# Mutating a minibinder against a DUF4178 protein

The target is a DUF4178 domain-containing protein from Micromonosporaceae. Its site consists mostly of strands and loops, with tryptophans and tyrosines set among charged side chains.

Target sequence: MDMLIGCRLAAVTRLAWHWPGDPVDLTTGPVHLVVDDGRGLLFDGRSDWSLTIVPTDPGDEGWRSAYDYGYDGGRWVGRDASGEEPFASVIAGVLSGWNPEHDEVGQLVGGTLHVGDRAVRLGLWEGEVISYAAGRG

Starting binder, 63 residues: MLSKERKRRLPALPKFVMRIYREIVEEYPGISEEDAIERVEERLEPIFDPEELRDFFRELRSR

In silico complex, binder last:
């Protein structure tokens, strides 16, 4: 996280699990942030409902392989989420901070990403990443 | 074979099982797929029948 502070947020990709015949759920799922030099961070849930944050190298799409599976017609669908709230409000802004949130046993469960004078809170709902605009703080 | 009711719960199931599988592979780099699946089965035994998990992994690989 700290090595991306000062970089400009360039793109956001989200993944959603999709069953044929259902709409894509735009409110939950992994979040991949990319800054202007191509470095990224992948936010996802672990089986114990903690948050994992994995750095990704410029131009390396290898992180996608973790989602390259399907079951009974369902599969992950990736999309550009740069134009979706809450990320649309912060795209092209400068990453200025990250304030992690831990539960009572010390597990990482979320945090607030500061971008310019705005913020996005990332959290978990039943082990899936959720996101929303946070107050200035 | 999974019932229709269990299939309706499956949006969480493939993600949960695959998260555990990946976590096992992270813990034991170089583990064979078969050994990793056996560890998933052991960890999930009281929750899921081992044959259901074997069918699940079979379907995932064939996708």

All structures and binding changes here are computed, reflecting a model's judgment of each predicted interface rather than a measurement. Mutations are always in the binder, and each variant is compared with the baseline, the best design so far.

1. Is P11A+P14V+R19E likely to gain or lose affinity? It is predicted to gain, and becomes the baseline. In binder helix 1, A11 adds target W17 to its W19 contact, and V14 trades target W17 for Y69 while keeping Y71. E19 gives up arginine's salt bridges to target D44 and E128 but hydrogen-bonds to S47, beside positively charged R46. Binder K7 also gains a backbone hydrogen bond to target W19 and a salt bridge to D22. No single mutation can take the credit.

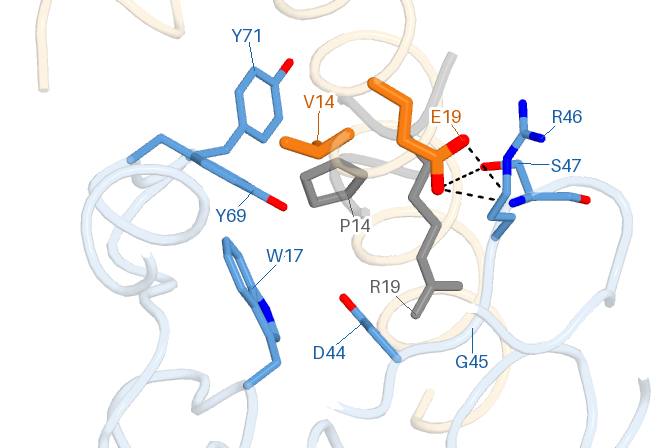
R19E and P14V near target W17, R46, S47, Y69 and Y71, with old side chains gray, new ones orange and target residues blue. Only one of the repeated predictions is pictured each time, with dashes for its possible hydrogen bonds; the text goes by what most predictions agree on, which may be fewer bonds.

2. What is the verdict on L10I+A11K? About neutral in the prediction, so the baseline stays. I10 lies against target W19 and Y71 as leucine does. K11 leaves target W19 but reaches W76 and pairs with E128, perhaps offsetting the loss of binder K7's backbone hydrogen bond and binder K15's packing against W76.

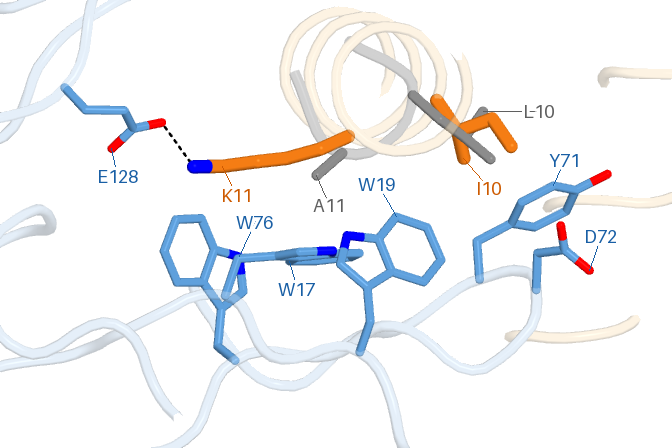
A11K and L10I with target W17, W19, Y71, W76 and E128.

3. What does K7F+L10F+E59Q do to affinity? It sharply lowers predicted affinity. The model cannot place this binder reliably, so its contacts are unknown. Phenylalanine cannot reproduce K7's salt bridge to target D22, and a ring at position 10 may fit poorly against target W19 and Y71.

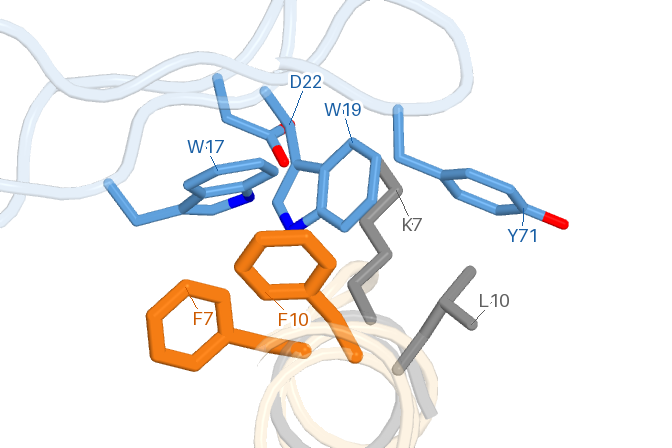
K7F and L10F, laid onto the earlier design's pose, with target W17, W19, D22 and Y71.

4. With K7I+R22Y+E23W, is binding tightened or loosened? Greatly loosened, the model suggests, and no dependable pose emerges. In the baseline, binder K7 and E23 pair with target D22 and R46, while binder R22 rests on target A66. Removing two charge pairs is a plausible cause.

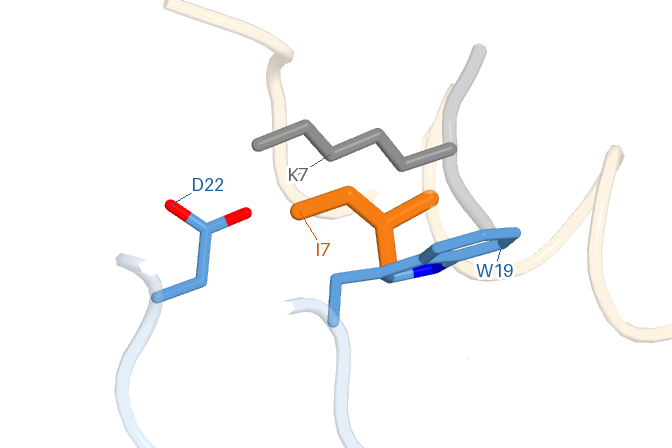
K7I beside target W19 and D22.

5. Should K15Q+F16N gain or lose affinity? It is expected to lose a great deal, and its placement is uncertain. Baseline K15 bridges target D44 and E128 while lying against W76, and binder F16 covers target S47. Neutral amides would supply neither the charge nor the broad ring.

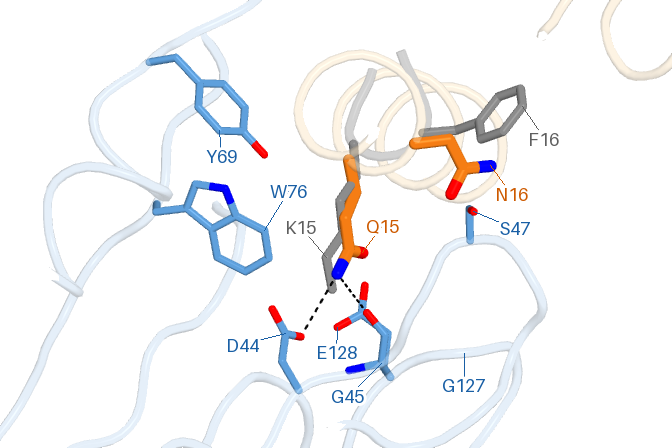
K15Q and F16N with target D44, S47, W76 and E128.

6. How does E59R+L60I fare? It is predicted to be beneficial, and both mutations carry forward. In binder helix 3, R59 turns a like-charge encounter with target D72 into a salt bridge, still touching Y71. I60 also meets target Y71, whereas leucine only grazes G70. Charge matching, packing or both may help.

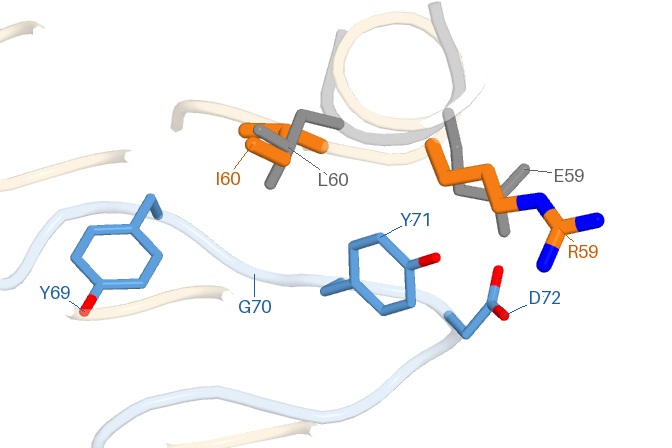
E59R and L60I with target Y69, G70, Y71 and D72.

7. What happens to affinity with A11L+F16S+R59L? Computed affinity falls. L11 keeps target W17 but loses W19, S16 hardly reaches target S47, and L59 cannot pair with target D72. Hydrogen bonds from binder K7 and K15 also disappear, so the cost may be spread across several sites.

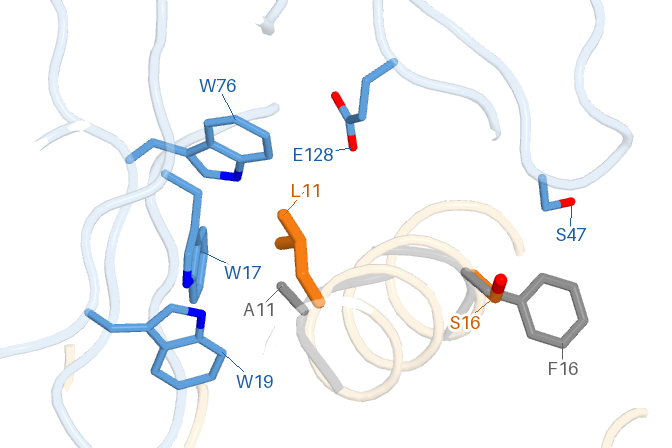
A11L and F16S near target W17, W19 and S47.

8. Does L10F+A11S tighten or loosen binding? It loosens modelled binding greatly. Without a trustworthy pose, contacts cannot explain why. Baseline L10 and A11 both lie against target W19, and a bulkier ring beside a polar hydroxyl may suit that aromatic surface poorly.

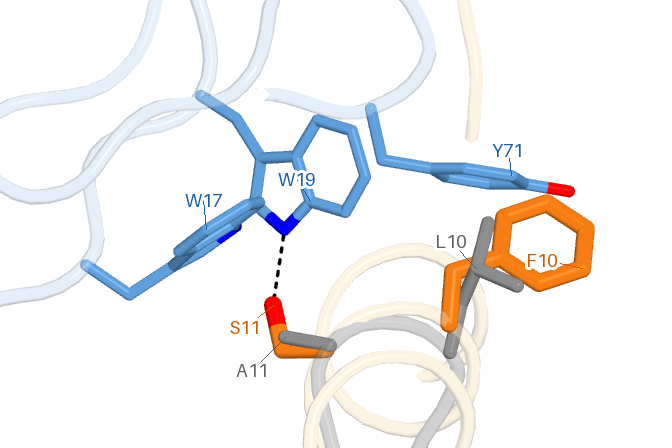
L10F and A11S with target W17, W19 and Y71.

9. Is L10F+A11I+I60Q likely to gain or lose affinity? A large loss is predicted. F10 and Q60 both lose target Y71, although Q60 finds Y69 and the G70 backbone. I11 exchanges target W19 for W76, and binder K7's backbone hydrogen bond and R59's salt bridge vanish. L10F again accompanies a steep decline, but never in isolation.

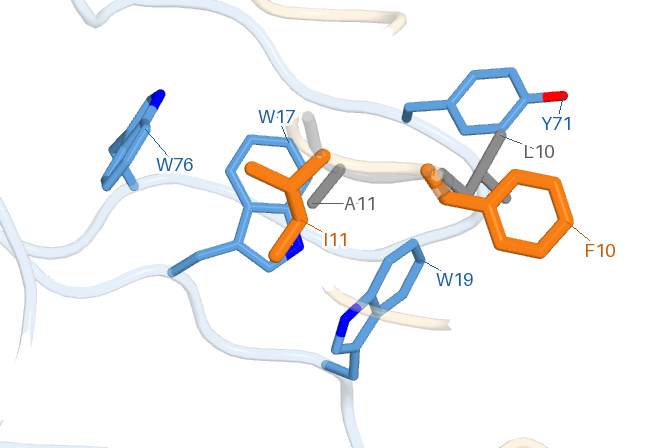
A11I and L10F with target W17, W19, Y71 and W76.

10. What is the verdict on A11L+F16N? Strongly detrimental, by prediction. L11 again loses target W19, while N16 still touches target S47. Binder K7 and K15 lose their hydrogen bonds to target W19 and G45, respectively, suggesting that helix 1 sits differently.

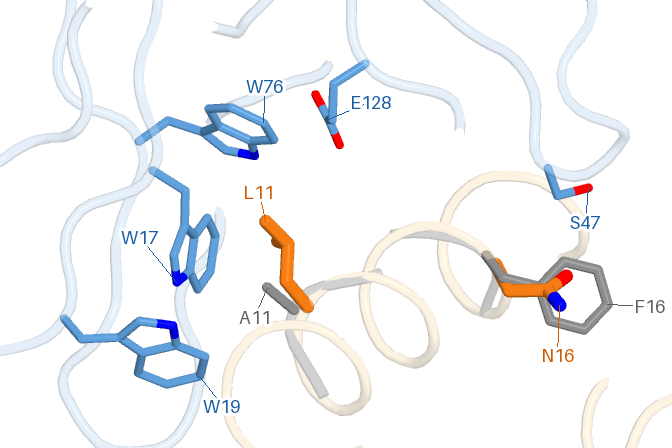
A11L and F16N near target W17, W19 and S47.

11. What does M18E+F56Y+R63Q do to affinity? It lowers computed affinity steeply. At the binder's tail, Q63 loses arginine's salt bridge to target D68. E18 and Y56 retain their respective target partners, Y69 and Y71, but exchanging methionine for a carboxylate against an aromatic ring may carry a desolvation cost.

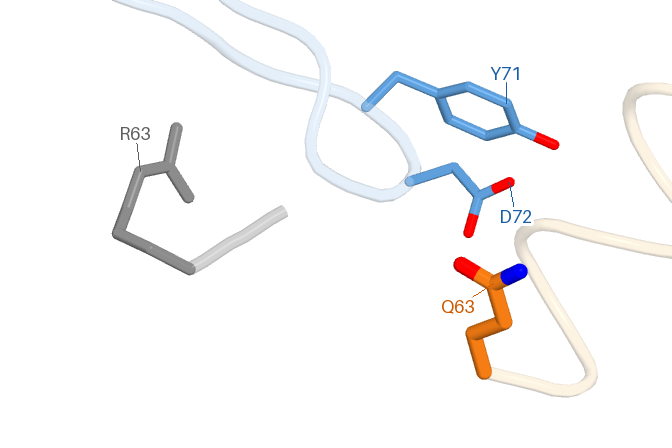
R63Q with target Y71 and D72, the old binder laid onto the new pose.

12. With A11I+F56L+I60D, is binding tightened or loosened? Much loosened, in the model. I11 adds target W76, and L56 still meets target Y71, but D60 leaves that ring for Y69 and the G70 backbone. Binder K7 loses its backbone hydrogen bond, and binder R22 leaves target A66. An added acid near this acidic target loop may contribute.

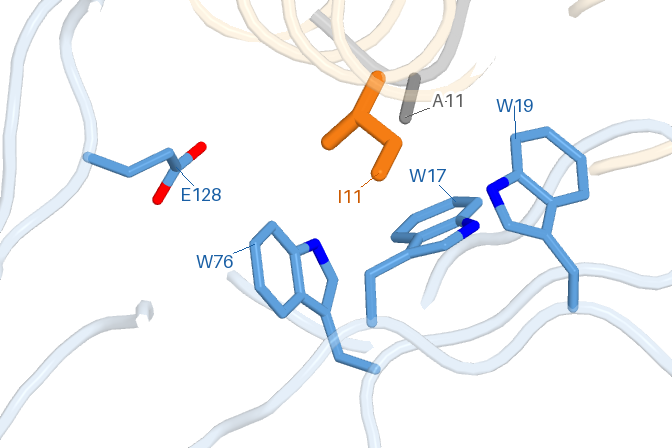
A11I among target W17, W19, W76 and E128.

13. Should V14A+R61G gain or lose affinity? It is expected to lose. A14 keeps target Y71 but no longer reaches Y69, whereas G61 preserves the backbone hydrogen bond to target G70. Binder I60 picks up Y69, but binder K7, R8 and L10 each lose a contact. Valine may fill the space by the tyrosines better, though glycine could also destabilize helix 3.

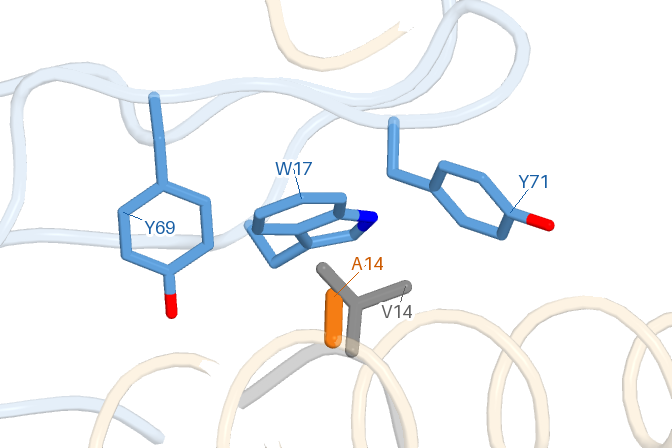
V14A with target W17, Y69 and Y71.

14. How does A11I+K15Q fare? It is predicted to be highly detrimental. I11 keeps target W17 and W19, though binder K7's backbone hydrogen bond goes. Q15 stays against target W76 but loses the salt bridges to D44 and E128 and the hydrogen bond to G45. Together with variant 5, this suggests that position 15 needs its charge, although neither variant isolates it.

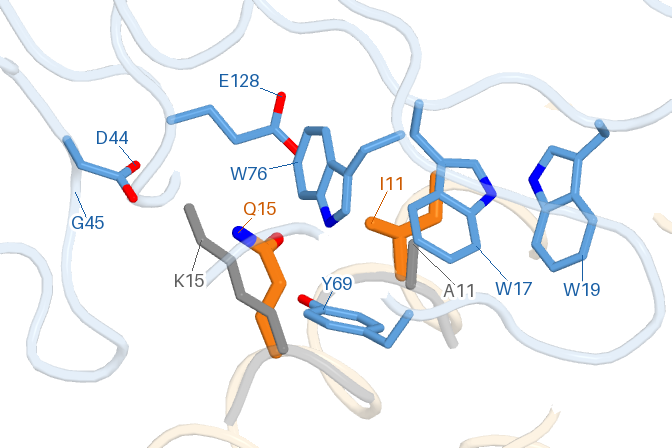
K15Q and A11I with target W17, W19, D44, W76 and E128.

15. What happens to affinity with R8Q+I60V? Predicted affinity is about unchanged, and the baseline stays. Q8 forfeits a salt bridge to target E126, and the shorter V60 only brushes target G70 and Y71. Binder R59 gains packing and a backbone hydrogen bond with target D72, so the losses may be either minor or compensated.

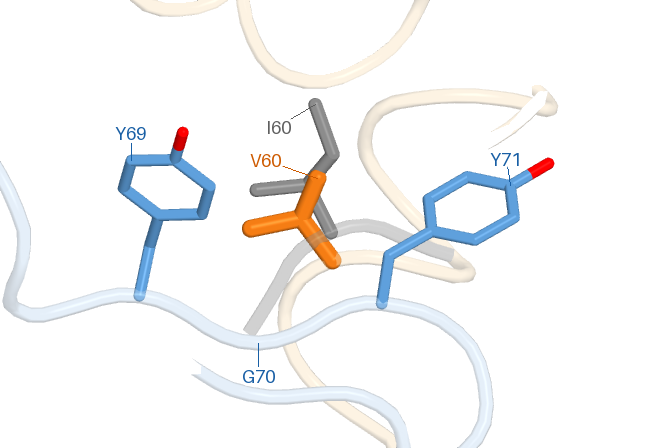
I60V beside target Y69, G70 and Y71.

16. Does M18E+R59E+R63Q tighten or loosen binding? It loosens modelled binding. Salt bridges to target D72 and D68 both go, although E59 hydrogen-bonds to target Y71 and E18 stays on target Y69. Binder F16 gains target R46 while binder R22 loses A66. A more negative binder probably suits this acidic loop less well.

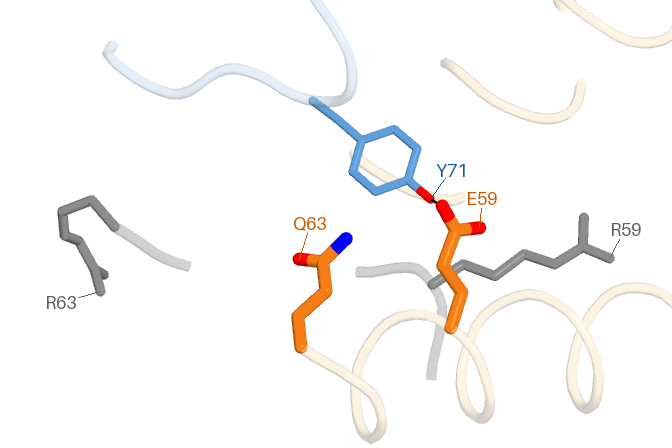
R59E and R63Q with target Y71, the old binder laid onto the new pose.

17. Is A12M+V17T likely to gain or lose affinity? It is predicted to gain, and becomes the baseline. M12 reaches target W49, where alanine has no lasting contact, while position 17 has no steady partner before or after. Binder F16 adds target R46 and W49, and binder I20 meets target S47. This wider nonpolar packing plausibly outweighs losing K15's hydrogen bond to target G45 and R59's packing against target Y71, though T17 could help indirectly.

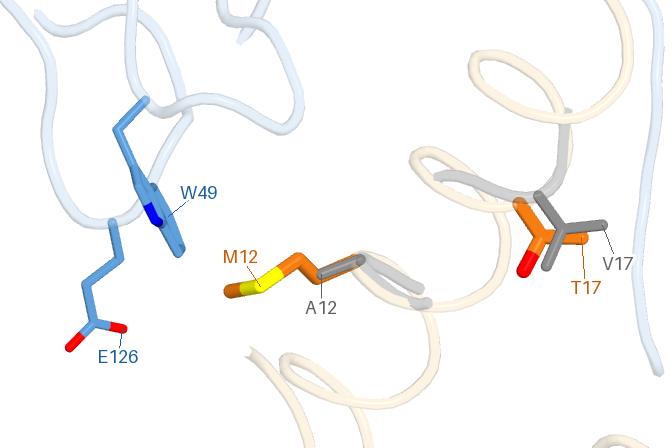
A12M and V17T with target W49 and E126.

The best design is variant 17, which carries P11A+A12M+P14V+V17T+R19E+E59R+L60I. Its interface is modelled with confidence, and its predicted binding is far better than the starting design's.

Final sequence: MLSKERKRRLAMLVKFTMEIYREIVEEYPGISEEDAIERVEERLEPIFDPEELRDFFRRIRSR

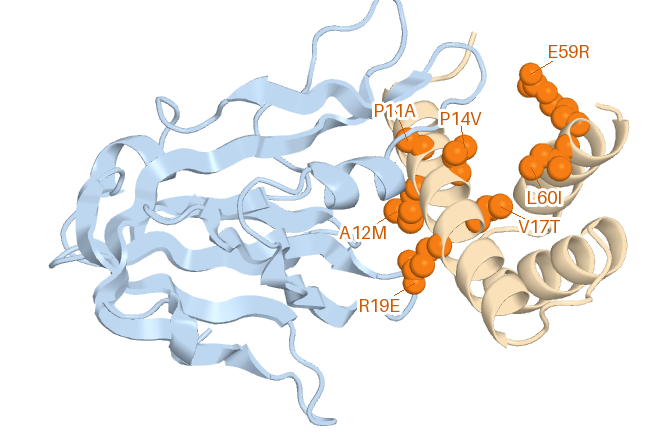
The whole final complex, with the target pale blue, the binder pale orange and side chains that differ from the start as orange spheres.

The predictions favor a first helix that covers the target's aromatic rings with well-sized nonpolar side chains. Binder L10 and A11 lie on target W19, binder V14 and M18 on target Y69, and binder M12 and F16 on target W49, joined by I47 from helix 2. Target Y71 is shared by binder L10, V14 and F56.

Around this packing, they favor matched charges: binder K15 with target D44 and E128, binder K7 with target D22, binder R59 with target D72, and binder E19 and E23 with target R46. Binder positions 8 and 60 look more forgiving, accepting glutamine and valine together.

The predictions argue against removing the charge at binder positions 7 or 15, and against phenylalanine at 10, leucine or isoleucine at 11, small polar residues at 16, an acid at 18 and polar residues at 60. Size alone does not govern position 11, since a lysine that reaches target E128 is tolerated. Because every variant combines mutations, each preference is an inference rather than an isolated effect.